The site on the DUF4344 metallopeptidase from Sphingomonas poses a problem of mixed chemistry. Aromatic and aliphatic side chains lie among glutamines and arginines, on a surface built partly of helices and partly of loops. A binder must shield the nonpolar groups from water without leaving the polar ones buried and unpaired. Here an 83-residue minibinder is mutated, and each mutant is compared with the reference, the best design so far. Both the structures and the effects on binding are computational predictions, not experimental measurements.

Target sequence: MFKNLLAGAAAAFLAVIPQPSAAQTVVLPGALLLAGYRATCGPVDTMIQPINDIAAAYKGRIILHPRVLDLPRAQQLFWYTHECAHQIFGPGEAAADCWAVQQGKIQGWLTRDELAKLGGTMRYYPGDATHTDGAARVVAMDACFAR

Starting binder sequence: MMEKIRMGIEAMKVNFLDEVSDEDVEDIYNLLKEADEKGDDFELTEEQKEFIMELFEIEDDEELEKVFKMLKLFFEVLLDHGN

Predicted starting complex, target first:
């Protein structure tokens, strides 16, 4: 799923050259705060940038749409941790969801109530080329939380 | 497999700037494989506890328990979706 990072060798280098857009922010590993929580994914940096998705993963970089920063804390951490899972486990969406849900449970930032609210945000999503519909996704995430 | 183990360790570490040796990666893999094979019968030895605590810079048993739980989950997910 990382085939879309064309000319990928140039992307990090171009980030060093002055960028014309003030909407792009690169946060170094260890420096990211999401609603007051320090969010890390080892050596992976984070870019805050408008994209056609809520978040995305490239090798060595997580991209979060700026609107993520307006979500409740648990939802910000869910999306970040979901993209971090792609750094570790590859493109599988079910694995990334399950990892994020169980990490949130273990680390204490995702309660059953917060999981229900997260599910509410995605239940009506009709699905696309890479995702099942939202209702099926919520069922799978609930099962992962219960394990 | 070993590269994914390294990435998982690095993602879980508080200080990612410290290099994770190939030996540490292998030792984590072997520990988690044993835990998976033995299931509920597996218990960390004192030597294994010390190893995890040093690798992840942990000083108390409560955090050790959380990290080990994360490591077991990590390995379960890796086996289910990595192969």
């Amino acid at each position: 799923m990382f085939k879309n990072l064309l000319a990928g060798a140039a992307a990090a280098f171009l980030a060093v050259i002055p960028q014309p857009s003030a909407a792009q922010t690169v946060v170094l590993p260890g420096a990211l705060l999401l609603a007051g929580y320090r969010a890390t994914c080892g050596p992976v940096d984070t870019m805050i940038q408008p994209i056609n998705d809520i978040a995305a993963a490239y090798k060595g970089r997580i991209i979060l749409h700026p609107r993520v920063l307006d979500l409740p804390r648990a939802q910000q951490l869910f999306w970040y941790t979901h993209e971090c899972a792609h750094q570790i486990f590859g493109p599988g969406e079910a694995a990334a969801d399950c990892w994020a849900v169980q990490q949130g449970k273990i680390q204490g930032w995702l309660t059953r109530d917060e999981l229900a609210k997260l599910g509410g945000t995605m239940r009506y999503y009709p699905g696309d080329a890479t995702h099942t519909d939202g209702a099926a996704r919520v069922v799978a995430m609930d099962a992962c939380f219960a394990r | 497999m070993m590269e994914k183990i390294r990435m998982g360790i690095e993602a879980m570490k508080v200080n990612f700037l410290d290099e994770v040796s190939d030996e540490d990666v292998e030792d984590i893999y072997n520990l988690l494989k044993e835990a998976d094979e033995k299931g509920d019968d597996f218990e960390l030895t004192e030597e294994q506890k010390e190893f995890i605590m040093e690798l992840f810079e942990i000083e108390d048993d409560e955090e050790l328990e959380k990290v080990f739980k994360m490591l077991k989950l990590f390995f379960e997910v890796l086996l289910d979706h990595g192969n």

The binder meets the target through helix 1, the loop that follows it, and helix 4. All mutations are in the binder.

## Phe16Pro

With Phe16Pro, the modelled interface improves. In the binder's loop, proline keeps the phenylalanine's contacts with target Pro29 and Gly42 but gives up Pro43. Binder Leu17 now reaches target Pro29, and binder Val77 reaches target Ala95. A more compact side chain may let the loop settle better. Pro16 enters the reference.

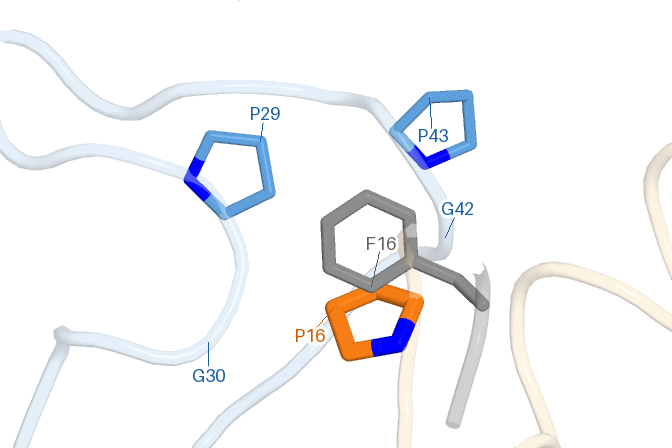
Phe16Pro, with the old side chain in gray, the new one in orange, and target Pro29, Gly30, Gly42 and Pro43 in blue. In every panel, a dashed line is a polar contact in that particular model; the text follows the consensus of the predictions, so the two can differ.

## Met7Glu and Glu10Lys

The mutant carrying Met7Glu and Glu10Lys in helix 1 ranks lower. Methionine rests against target Gln87, whereas glutamate only grazes Gln87 and Ile88; lysine preserves the contact with target Pro43. A charge beside the isoleucine may be costly, although the two mutations are not separated.

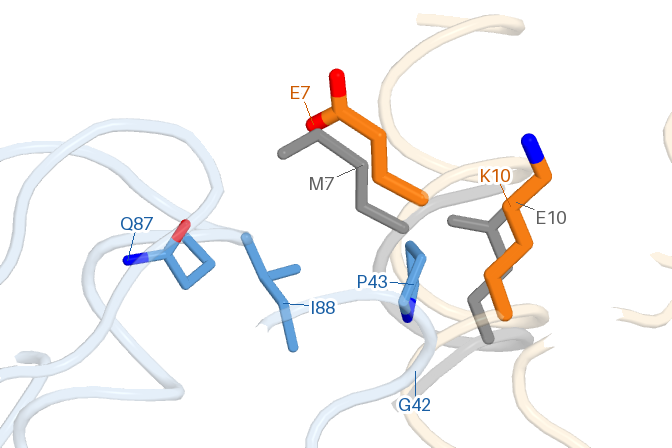
Met7Glu and Glu10Lys beside target Gly42, Pro43, Gln87 and Ile88.

## Glu76Gln

Glu76Gln leaves predicted affinity about the same. This helix 4 position loses its salt bridge to target Arg147, but binder Asp80 forms one instead, which may compensate. The reference keeps Glu76.

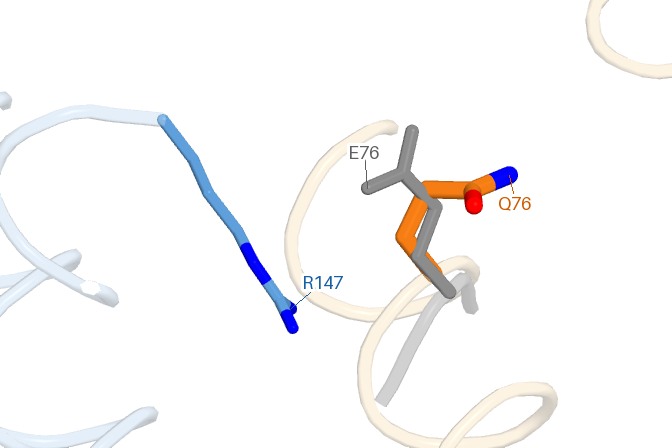
Glu76Gln and target Arg147.

## Leu78Met

Leu78Met ranks level with the reference and is not retained. Leucine lies against target Phe89 from helix 4, while methionine scarcely reaches it, suggesting that close packing here is not essential.

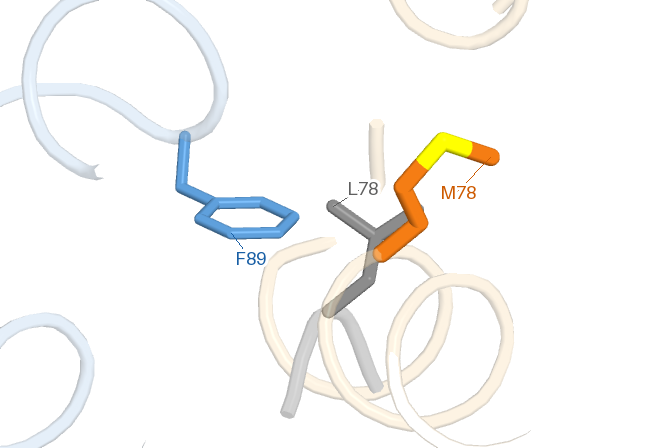
Leu78Met next to target Phe89.

## His81Phe

His81Phe makes no clear difference to the prediction. Near the end of helix 4, histidine touches target Ala95, and phenylalanine extends this to Ala94 and Cys98. The broader contact brings no evident benefit, so His81 stays.

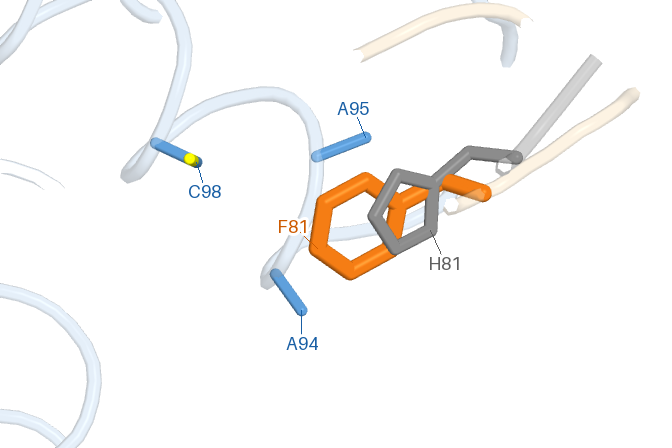
His81Phe with target Ala94, Ala95 and Cys98.

## Met7His and His81Met

Together, Met7His and His81Met come out even with the reference. His7 replaces packing against target Gln87 with a hydrogen bond to its backbone and contact with Ile88. Position 81 shifts from target Ala95 to Phe89. These exchanges may be neutral or may cancel, and neither is kept.

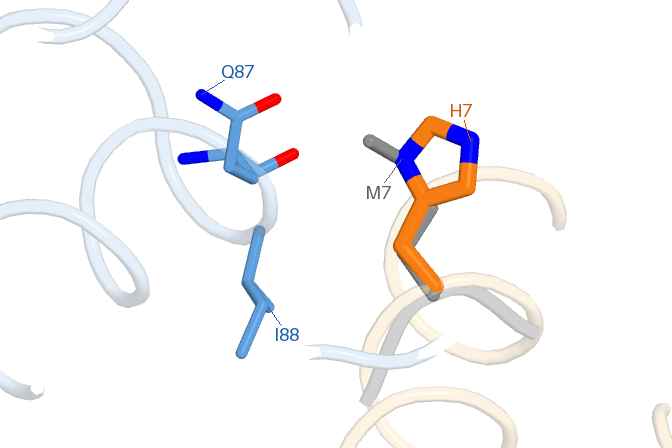
Met7His beside target Gln87 and Ile88.

## Leu78Gln

Leu78Gln is predicted to weaken binding. Glutamine still meets target Phe89, but binder Val77 and His81 lose target Ala95, and binder Met7 loses target Gln87. Since methionine is tolerated here, polarity is the likelier cause: an amide against an aromatic ring sheds water without gaining a good hydrogen-bond partner.

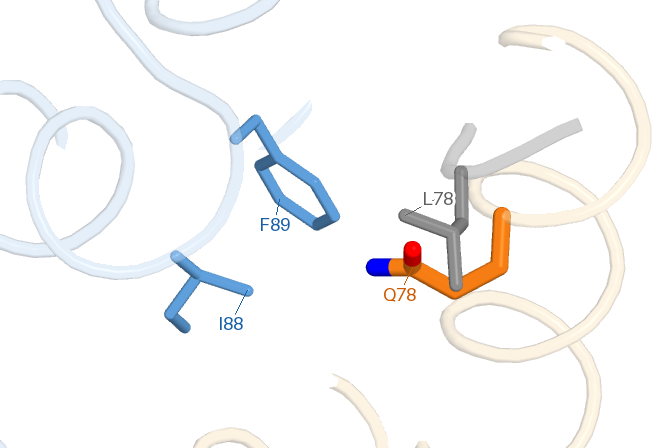
Leu78Gln with target Ile88 and Phe89.

## Glu10Trp and Pro16Ile

The ranking holds steady with Glu10Trp and Pro16Ile. Tryptophan adds target Gly42 to the existing Pro43 contact, and isoleucine adds target Thr40 to Pro29 and Gly42. Binder Leu17, however, leaves target Pro29, so the added bulk may merely redistribute the packing. Neither mutation is carried forward.

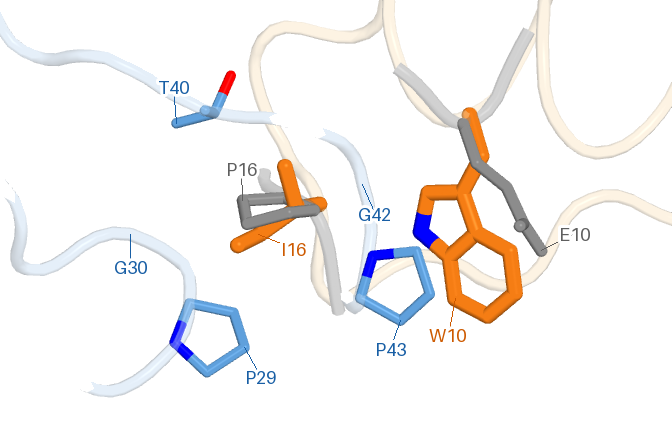
Glu10Trp and Pro16Ile near target Pro29, Thr40, Gly42 and Pro43.

## Phe74Tyr

With Phe74Tyr, the modelled interface deteriorates sharply. The phenylalanine on helix 4 sits among target Ile88, Phe89 and Trp99. The mutant cannot be placed reliably on the target, so its contacts are unknown. Plausibly, this nonpolar patch has neither room nor a partner for the added hydroxyl.

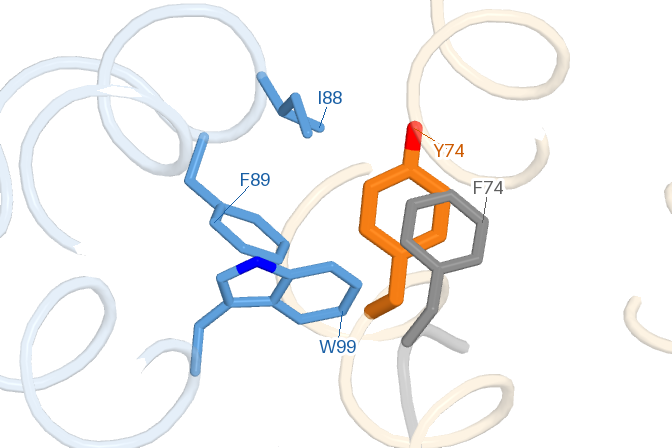
Phe74Tyr with target Ile88, Phe89 and Trp99.

## Phe74Leu

Phe74Leu comes out far ahead in the prediction. Leucine retains target Phe89 and Trp99 while releasing Ile88, and binder Leu73 gains contact with target Trp99. Taken with the tyrosine result, this suggests that a smaller aliphatic group fits between the target's rings better than another ring does. Leu74 joins the reference.

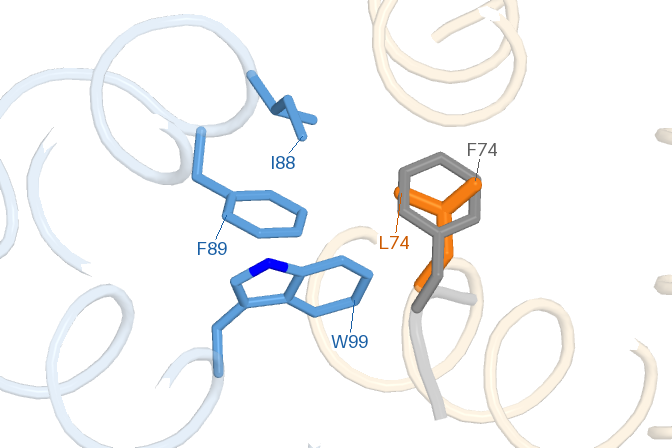
Phe74Leu with target Ile88, Phe89 and Trp99.

## Pro16Gln and Lys69Ile

Predicted affinity is much lower with Pro16Gln and Lys69Ile. On helix 4, isoleucine touches target Ile106 as lysine does. Glutamine, in contrast, loses proline's contacts with target Pro29, Gly30 and Gly42, and target Arg38 exchanges its hydrogen bond to the backbone of binder Val14 for one to binder Asn15. The disturbed loop is the likelier cause, though neither mutation is tested alone.

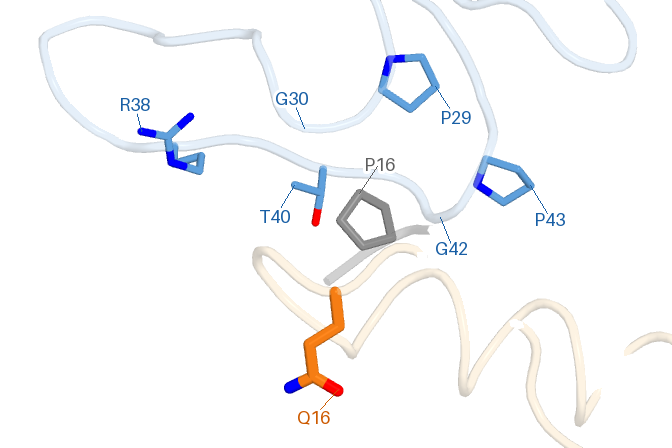
Pro16Gln near target Pro29, Gly30, Arg38 and Gly42.

## Ala11Leu

Ala11Leu ranks far lower than the reference. The alanine on helix 1 rests on target Cys41, and leucine also reaches Cys84 and Ile88. Yet binder Glu10 loses both its main-chain hydrogen bond with target Gly42 and its contact with Pro43. The larger side chain appears to wedge the helix away from the target's loop.

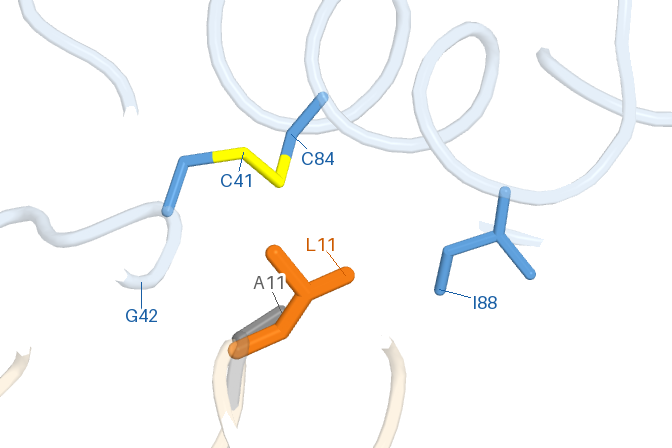
Ala11Leu among target Cys41, Gly42, Cys84 and Ile88.

## Leu73Ser

Leu73Ser is predicted to strengthen binding. Leucine on helix 4 lies against target Trp99 and Gln102, whereas serine leaves the tryptophan and hydrogen-bonds to Gln102 and Gln103. A small hydroxyl side chain probably suits these amides better. Further along, binder Val77 and His81 gain target Ala95 and Ala94 respectively, and binder Asp80 pairs with target Arg147. Ser73 is carried forward.

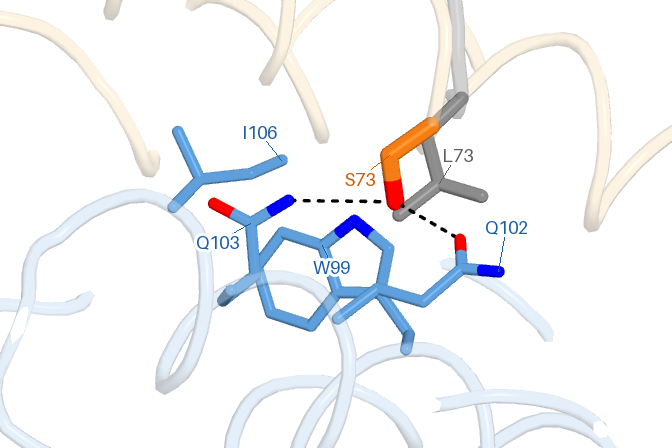
Leu73Ser with target Trp99, Gln102, Gln103 and Ile106.

## Lys66Ser

Lys66Ser falls behind in the prediction. The lysine on helix 4 leans on target Ile106, which serine hardly reaches. The long hydrocarbon stem of lysine probably supplies useful nonpolar contact.

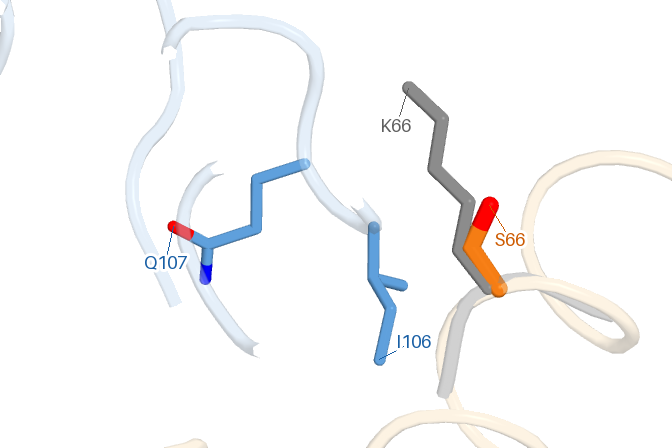
Lys66Ser beside target Ile106 and Gln107.

## Glu76Asp

Glu76Asp has little effect on predicted affinity and is not adopted. The shorter acid loses the salt bridge to target Arg147, perhaps harmlessly because binder Asp80 already engages that arginine.

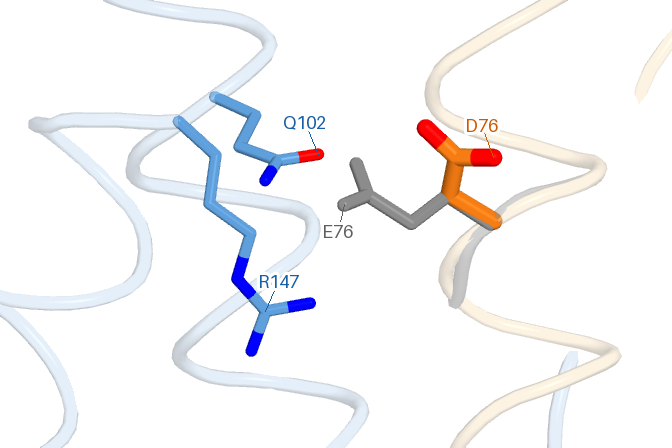
Glu76Asp with target Gln102 and Arg147.

## Glu76Ser

Glu76Ser ranks alongside the reference, which is unchanged. Serine removes the charge and makes no lasting target contact. As with glutamine and aspartate, the bridge from this position to target Arg147 appears dispensable.

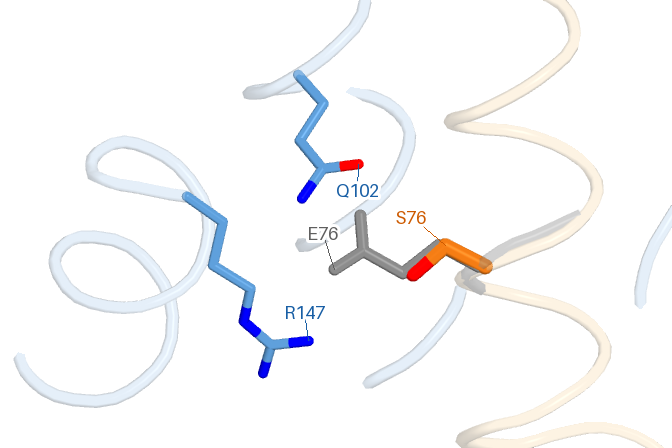
Glu76Ser with target Gln102 and Arg147.

## Glu10Lys and Val14Gln

The mutant combining Glu10Lys and Val14Gln ranks higher. Lysine settles against target Pro43, which glutamate only brushes in this reference. In the loop, Gln14 preserves valine's backbone hydrogen bond to target Arg38. Binder Lys4 and Met7 also gain target Phe89 and Pro43 respectively, suggesting a better seated helix 1. Neither mutation can be credited alone, and both are kept.

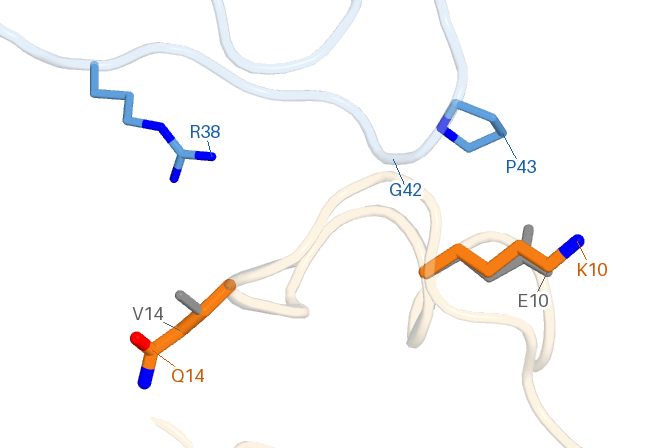
Glu10Lys and Val14Gln near target Arg38, Gly42 and Pro43.

## Gly8Ile and Leu74Ala

With Gly8Ile and Leu74Ala, the modelled interface deteriorates. Glycine on helix 1 only skims target Ile88, while isoleucine covers Ile88 and Phe89. Position 74 moves from target Phe89 to Trp99, and binder Lys4 and Met7 lose their newly gained contacts. Isoleucine may displace helix 1, alanine may leave a gap, or both.

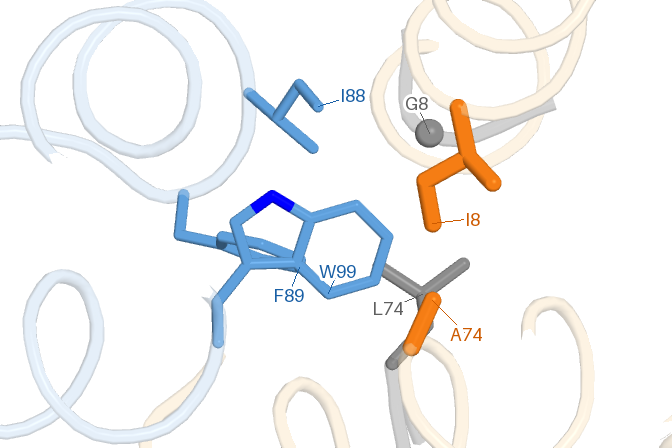
Gly8Ile and Leu74Ala with target Ile88, Phe89 and Trp99.

## The resulting interface

The best design carries Glu10Lys, Val14Gln, Phe16Pro, Leu73Ser and Phe74Leu. It ranks far higher than the start, and its interface is predicted with confidence.

Final binder sequence: MMEKIRMGIKAMKQNPLDEVSDEDVEDIYNLLKEADEKGDDFELTEEQKEFIMELFEIEDDEELEKVFKMLKSLFEVLLDHGN

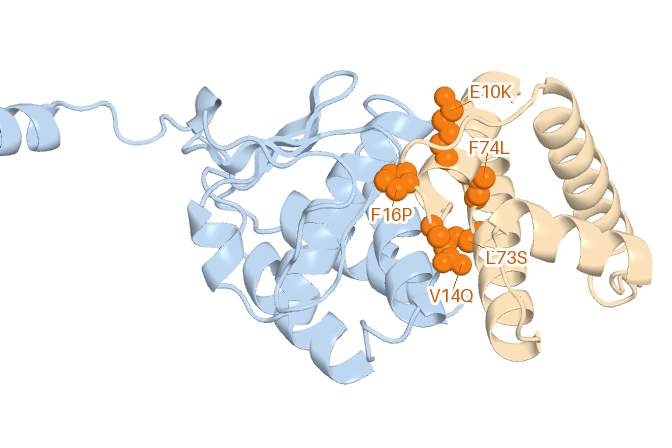
The final complex, with the target in pale blue, the binder in pale orange, and side chains that differ from the start as orange spheres.

The predictions favor a binder whose helix 4 matches the changing chemistry beneath it. Against target Phe89 and Trp99, they prefer leucine to an aromatic residue at binder position 74, with a nonpolar neighbour at 78. Facing target Gln102 and Gln103, they prefer a hydrogen-bonding serine at binder position 73, and beside target Ile106, a long side chain such as lysine at 66. Binder positions 76 and 81 tolerate the substitutions tried.

Along the target's loops, the predictions favor a small residue at binder position 11, a compact nonpolar one such as proline at 16, and Lys10 together with Gln14. The changes to avoid are tyrosine at 74, bulk at 11, a polar amide at 78 and a short side chain at 66. Less certainly, because they occur only in pairs, the same applies to Glu7, Ile8, Gln16, Ile69 and Ala74 in the binder. In these models, suitable size and polarity matter more than additional contact.